# Fitting a nanobody to CbiX, edit by edit

How do you grip a surface made largely of alanines and charged residues? Alanine offers only a methyl group to lean against, while a charged side chain is costly to pull out of water unless it finds a partner. That is the problem posed by this largely helical site on CbiX, a cobalamin biosynthesis protein from a Planctomycetota bacterium.

Target: MLGILLVDHGSRRAEANAQLDDMAARVARLLPPGTPLATAHLDVCAPTIADGIAVLLARGCDELRVLLYFLSDGRHVREDIPGLVRAALAAHPQVRWSMGGALGPDDVLAQLMLARAGITPASSPP

Starting nanobody: DVQLQASGGGSVQAGGSLRLSCVASQNIDDFFLLGWYRQVPGSQRERVALIQARRTFYAGSVEGRFTISRDNAKNSIYLQMNNLKPEDSAVYYCRAADPNSYWGQGTQVTVSS

Structure prediction before any mutation:
Amino acid sequence: MLGILLVDHGSRRAEANAQLDDMAARVARLLPPGTPLATAHLDVCAPTIADGIAVLLARGCDELRVLLYFLSDGRHVREDIPGLVRAALAAHPQVRWSMGGALGPDDVLAQLMLARAGITPASSPP
Amino acid sequence: DVQLQASGGGSVQAGGSLRLSCVASQNIDDFFLLGWYRQVPGSQRERVALIQARRTFYAGSVEGRFTISRDNAKNSIYLQMNNLKPEDSAVYYCRAADPNSYWGQGTQVTVSS
Repeated sequence: MLGILLVDHGSRRAEANAQLDDMAARVARLLPPGTPLATAHLDVCAPTIADGIAVLLARGCDELRVLLYFLSDGRHVREDIPGLVRAALAAHPQVRWSMGGALGPDDVLAQLMLARAGITPASSPP
Repeated sequence: DVQLQASGGGSVQAGGSLRLSCVASQNIDDFFLLGWYRQVPGSQRERVALIQARRTFYAGSVEGRFTISRDNAKNSIYLQMNNLKPEDSAVYYCRAADPNSYWGQGTQVTVSS
């Protein structure tokens, strides 16, 4: 069973951490009903990546897909998150996992930026 | 459509306790996220406590003082708030999320010094 882990950096500001929950609800609407989904923060606060993985394993997931609420590839995306996932799954070698990329750059993200500023694109996005 | 009814707010002095309740109009056993959030006028809503499956998580500011729980038979989510502080004063909102996210109407908590 495929489980989804949605990850952001985490913040000392609790309102920023609530935004990940909002994104999780939006992602859930785009997934098949009943798809296991958990949120996690890389650092700073709970739930941690290990916490989120434990939630998905308790739901019976044997395949995990990590989604990144990160704008760009950096050390966190390339190294820290994969390392924490591997550590959390060390006792579960049967569980397969993969990770998506950072959100940007991307045409969909550029379109969103224009929309948030109230700017109509000069042509339809691809 | 799920309706959430929040209750249990009120006025207490610092150090006091309150228990918030949130009753759903239908079964929420399989919802991926249940939580309590709070908001002060002029600020963004902040996460206080979270249930994912059977695991609970808390904001650092309330850890050790607040406890989130659920009663599946009553379609209910609770927040036990102990050792309340003036900075805990806010409107508290419950949330339950499946494909859609549903919010309670809010219940005011006021903690006086």

All structures and outcomes here are computed, and none has been tested experimentally. Each mutant is compared with the template, the best design so far. Numbering is sequential along each chain, with no antibody scheme applied.

## 1. D98Y

Is the D98Y mutant worse at binding than the starting template?

Prediction: Yes, far worse. The binder's Asp98, in CDR3, has no stable contact with the target, yet with tyrosine there the nanobody cannot be placed reliably. The contacts do not explain the loss.

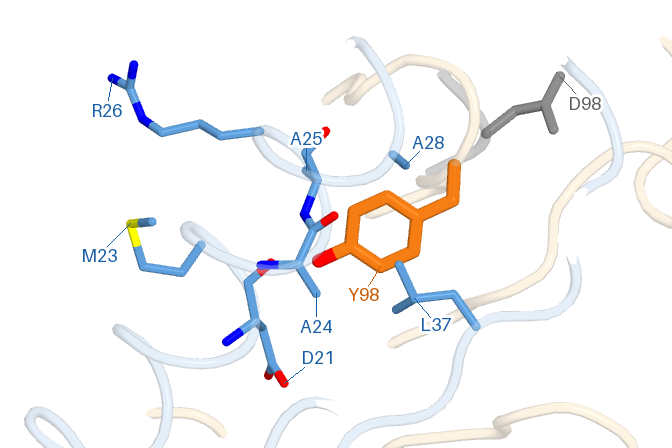
D98Y overlaid on the template's pose, with the old side chain gray, the new one orange, and target residues including Ala24, Ala25 and Ala28 blue. Each close-up shows one of several predicted models, with close polar atoms joined by dashes; the text follows the consensus of the predictions, so the two can differ.

## 2. R95L

Does R95L sacrifice binding strength?

Prediction: Yes, a great deal. Arg95 in CDR3 lies against the target's Asp21 and forms a salt bridge with Asp22. Leucine leaves the binding mode uncertain, probably because it cannot offset this acidic patch.

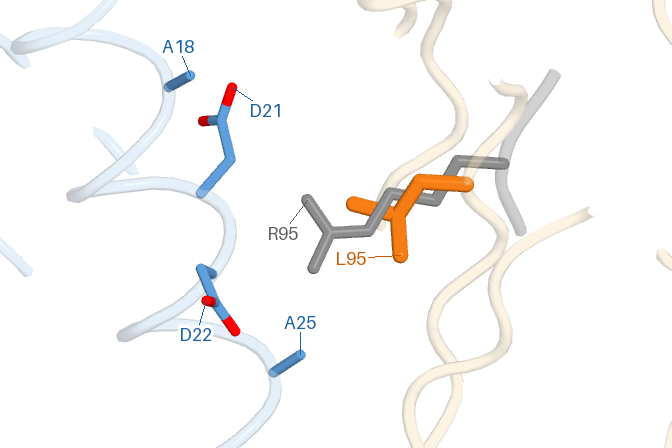
R95L beside target Asp21 and Asp22.

## 3. F32W

Which way does F32W shift affinity?

Prediction: Upward. Phe32 in CDR1 rests on the target's Ala24, Ala25, Ala28 and Leu37. Tryptophan trades Ala28 for Thr39, and its broader ring may cover this shallow patch better. Elsewhere, binder Pro99 picks up target Ala28, while binder Leu50 loosens from target Pro47. F32W joins the template.

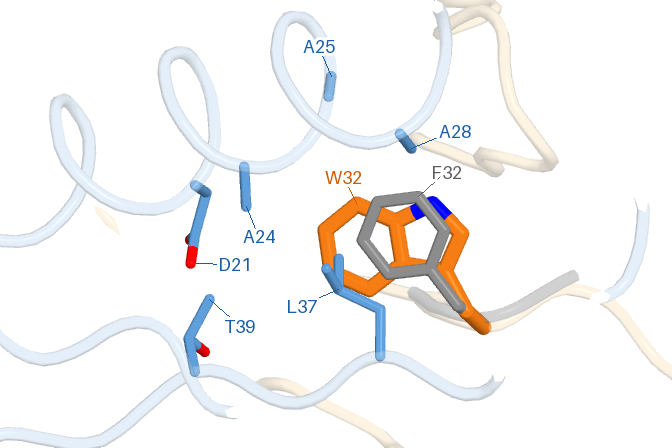
F32W with target Ala24, Ala25, Ala28, Leu37 and Thr39.

## 4. S101W

Does the S101W mutant bind less well than the template?

Prediction: Yes, much less well. Ser101 in CDR3 only grazes target Ala25, and tryptophan yields no dependable complex. There may be too little room for so large a ring.

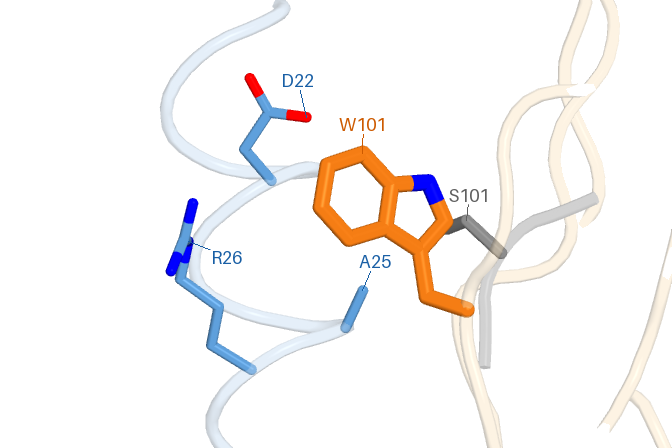
S101W near target Asp22, Ala25 and Arg26.

## 5. L50R

Does L50R cost binding strength?

Prediction: Yes, heavily. Leu50 in CDR2 lightly brushes the target's Asp21 and Pro47. Arginine could in principle pair with that aspartate, but no convincing arrangement emerges. The binder's Arg47 already pairs with it in the starting design, so another arginine may bring crowding and repulsion.

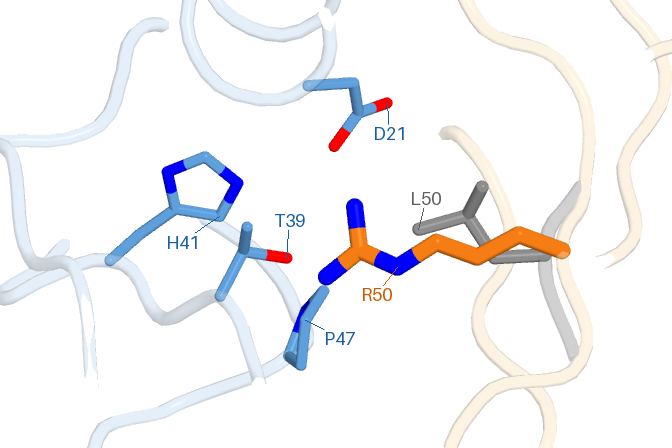
L50R overlaid on the template's pose, with target Asp21, His41 and Pro47.

## 6. Q52Y

In which direction does Q52Y move affinity?

Prediction: Sharply downward. Gln52 in CDR2 hydrogen-bonds to the backbone and side chain of target Thr39 and leans on Val55. With tyrosine, the nanobody's position becomes unclear. A rigid ring probably cannot reproduce the amide's bonding geometry.

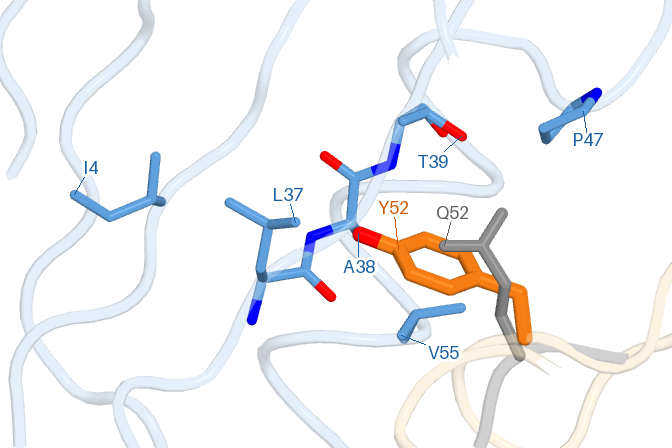
Q52Y overlaid on the template's pose, with target Ala38, Thr39 and Val55.

## 7. R55V

Is the R55V mutant a weaker binder than the template?

Prediction: Yes, weaker. Arg55 in CDR2 lies across the target's Ala54 and Val55. The shorter valine reaches only target Val55, suggesting that coverage of this helix matters. Binder Leu50 regains target Pro47, but that does not make up the difference.

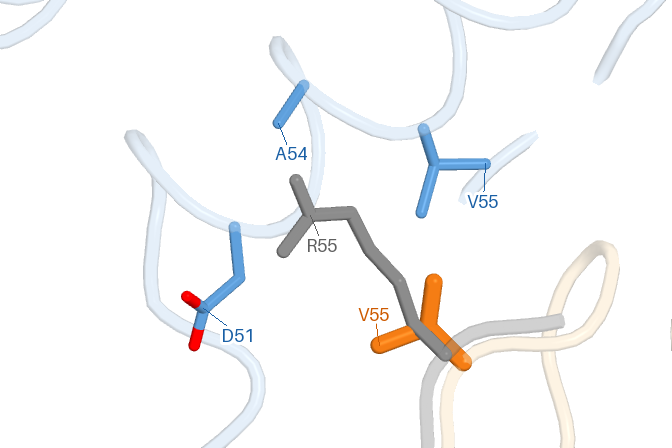
R55V facing target Asp51, Ala54 and Val55.

## 8. L50N

Does L50N give up binding strength?

Prediction: Yes, a lot. Asparagine keeps leucine's faint contact with target Asp21 and loses the one with Pro47, which hardly explains so large a drop. Since arginine also fares badly, a nonpolar residue here may support the binder's own surface.

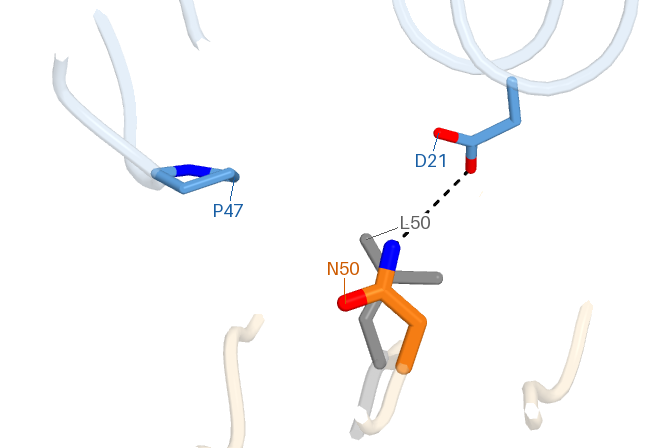
L50N near target Asp21 and Pro47.

## 9. R55F

Where does R55F take affinity?

Prediction: Strongly upward. Phenylalanine covers target Ala54 and Val55 just as arginine does, and the binder's Phe57 now reaches target Val55 too. A flat, uncharged ring plausibly suits this nonpolar stretch better than a flexible, charged chain. R55F is carried forward alongside F32W.

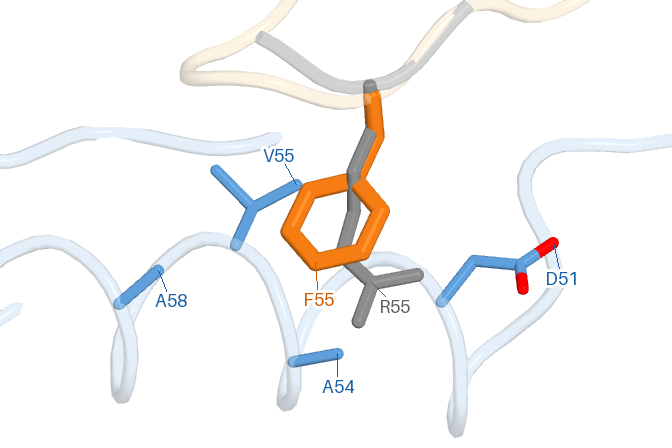
R55F with target Ala54, Val55 and Ala58.

## 10. A53I

Is the A53I mutant worse at binding than the template?

Prediction: Yes, far worse. Isoleucine retains this CDR2 alanine's contacts with target Val55 and Arg59, and binder Phe55 gains target Ala58. However, binder Arg47 loses a hydrogen bond to the backbone of target Asn17, and binder Phe57 and Pro99 slip off target Val55 and Ala28, respectively. The extra bulk seems to shift the whole interface.

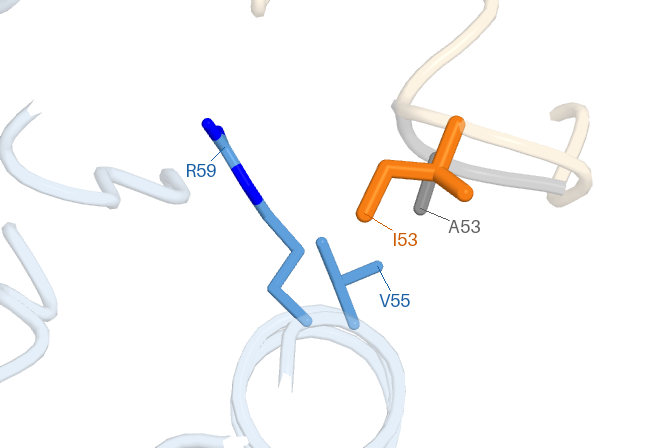
A53I beside target Val55 and Arg59.

## 11. F57S

Does F57S sacrifice binding strength?

Prediction: Yes, severely. Phe57 in CDR2 spans the target's Ala46, Pro47, Asp51 and Val55, bridging a loop and a helix. Serine is presumably too small and polar to do that, and no reliable fit is found.

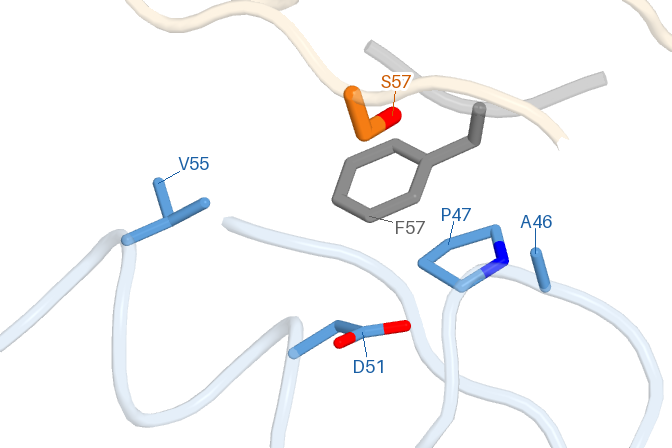
F57S with target Ala46, Pro47, Asp51 and Val55.

## 12. W32S

Which way does W32S shift affinity?

Prediction: Steeply downward. The binder's Trp32 covers target Ala24, Ala25 and Leu37, whereas serine leaves the complex poorly defined. Together with F32W, this suggests that these small, nonpolar target residues need a broad partner.

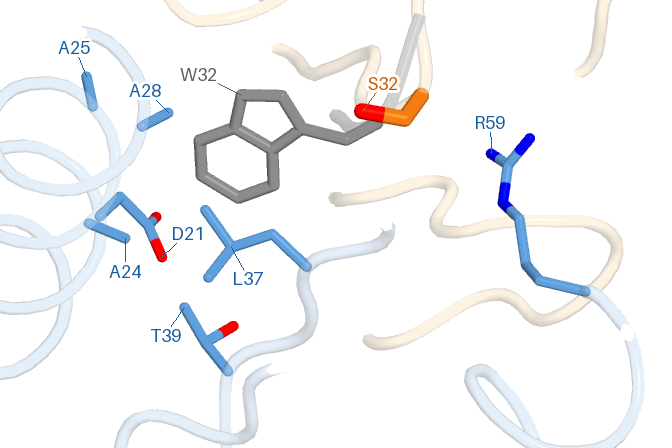
W32S overlaid on the template's pose, with target Ala24, Ala25 and Leu37.

## 13. P99S

Does the P99S mutant bind less well than the template?

Prediction: No, it binds better. Pro99 in CDR3 presses against target Ala28 and Arg29, while serine merely skims them, along with Ala25, Pro33 and Gly34. Lighter contact does not explain a gain, though removing proline's backbone constraint may let the loop relax. P99S enters the template.

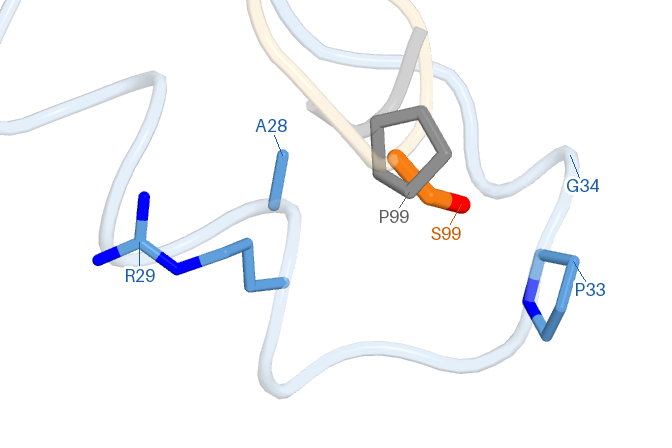
P99S near target Ala28, Arg29, Pro33 and Gly34.

## 14. S99I

Does S99I cost binding strength?

Prediction: Yes, a great deal. Isoleucine replaces serine's glancing contacts with a firmer one on target Pro33, but binder Ala53 loses target Val55. A bulky, branched residue here may nudge the nanobody out of a better fit.

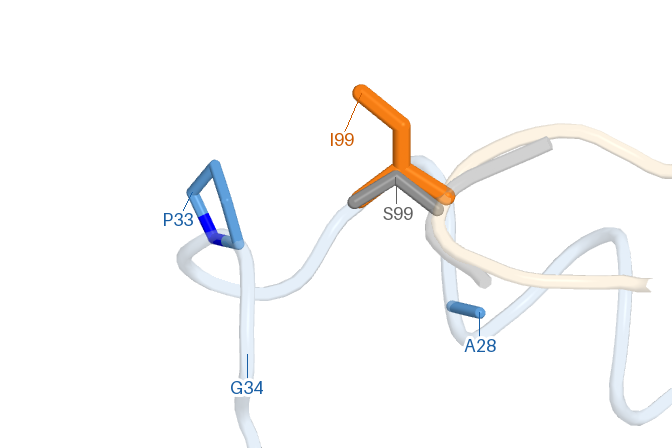
S99I near target Ala28, Pro33 and Gly34.

## 15. D30W

In which direction does D30W move affinity?

Prediction: Neither; affinity is likely unchanged. Asp30 in CDR1 just reaches target Arg59, and tryptophan only brushes Arg59 and Gly34. The ring appears to find little to cover, and the template keeps aspartate.

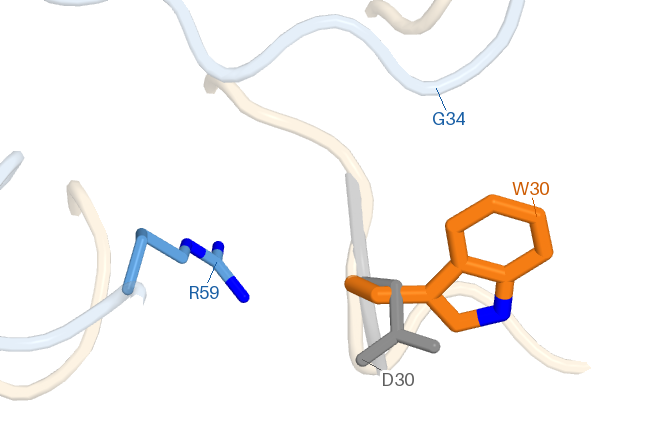
D30W with target Gly34 and Arg59.

## 16. F57W

Is the F57W mutant a weaker binder than the template?

Prediction: Yes, much weaker. Phenylalanine sits among target Ala46, Pro47, Asp51 and Val55, but tryptophan gives no trustworthy placement. With serine also disfavored, this space seems to need a ring of about phenylalanine's size.

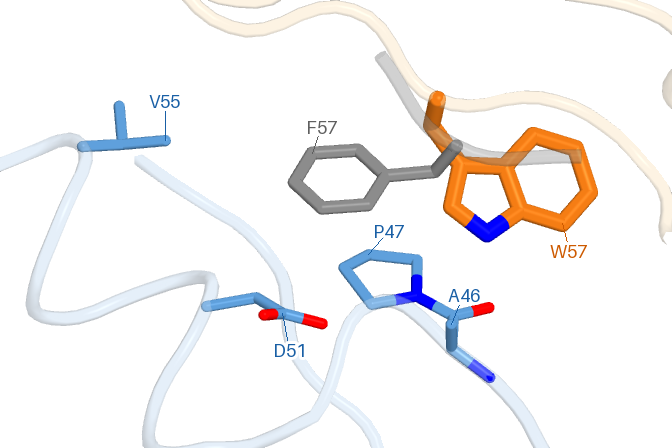
F57W with target Ala46, Pro47, Asp51 and Val55.

## 17. F55L

Does F55L give up binding strength?

Prediction: Yes, strength falls. Leucine still meets target Ala54 and Val55, but the backbone of binder Phe31 loses a hydrogen bond to target Arg59. As with valine, being nonpolar seems insufficient, and the ring's breadth may help seat the neighboring loops.

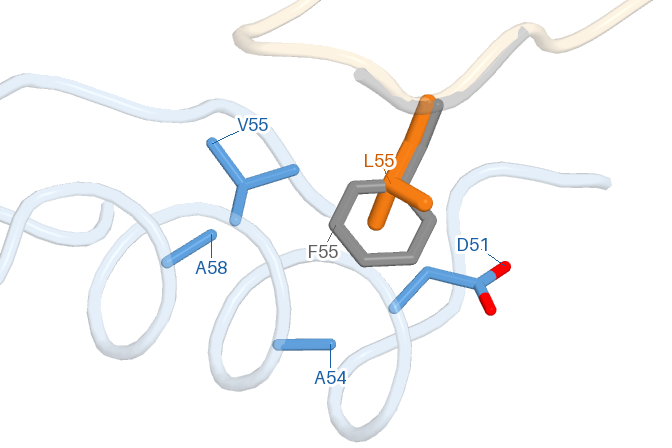
F55L facing target Ala54, Val55 and Ala58.

## 18. Q52S

Where does Q52S take affinity?

Prediction: Far downward. Serine can form hydrogen bonds, but it is probably too short to take over glutamine's bonds to target Thr39 or its contact with Val55. As with tyrosine, the binding mode is left in doubt.

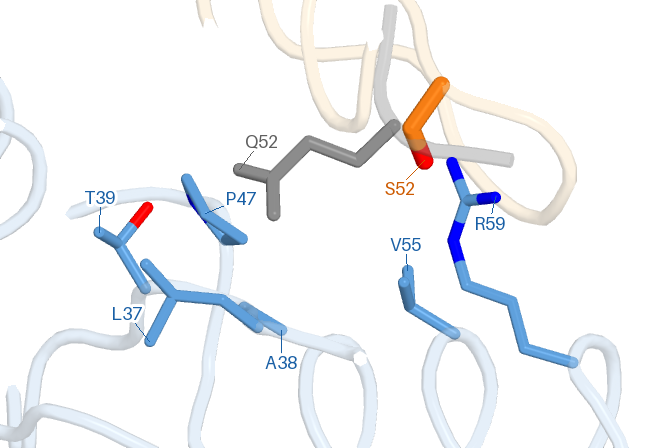
Q52S overlaid on the template's pose, with target Ala38, Thr39 and Val55.

## 19. D30S

Is the D30S mutant worse at binding than the template?

Prediction: No, they are comparable. Serine, like aspartate, makes only marginal contact with target Arg59, so the negative charge appears to contribute little. The template is unchanged.

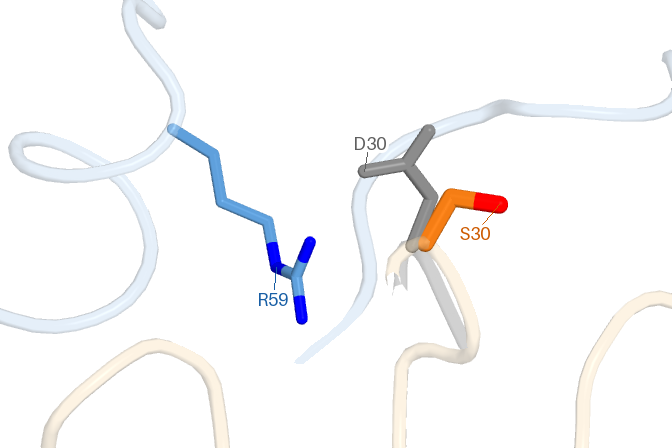
D30S beside target Arg59.

## What this target wants

The best design overall is F32W/R55F/P99S. It has a confidently modelled interface and is predicted to bind far better than the starting nanobody.

Final nanobody: DVQLQASGGGSVQAGGSLRLSCVASQNIDDFWLLGWYRQVPGSQRERVALIQARFTFYAGSVEGRFTISRDNAKNSIYLQMNNLKPEDSAVYYCRAADSNSYWGQGTQVTVSS

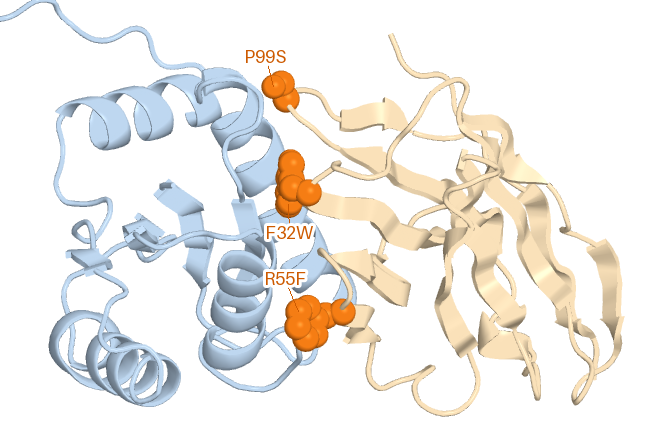
The final complex, with the target pale blue, the binder pale orange and the F32W/R55F/P99S side chains as orange spheres.

The predictions favor aromatic rings sized to each nonpolar patch: binder Trp32 over target Ala24 and Leu37, binder Phe55 on target Ala54 and Val55, and binder Phe57 between target Pro47 and Val55.

They also favor keeping specific polar partners, namely binder Gln52 for target Thr39 and binder Arg95 for target Asp22. The framework's Tyr37 and Arg47 supply a hydrogen bond and a salt bridge to target Asp21, although no edit tests them.

Elsewhere on the binder, they favor a small alanine at 53, serines at 99 and 101, and the original Leu50 and Asp98, while position 30 tolerates both serine and tryptophan. They argue against shrinking the aromatic anchors, enlarging Phe57, adding bulk at 53, 99 or 101, and assuming that a residue with little target contact is free to change.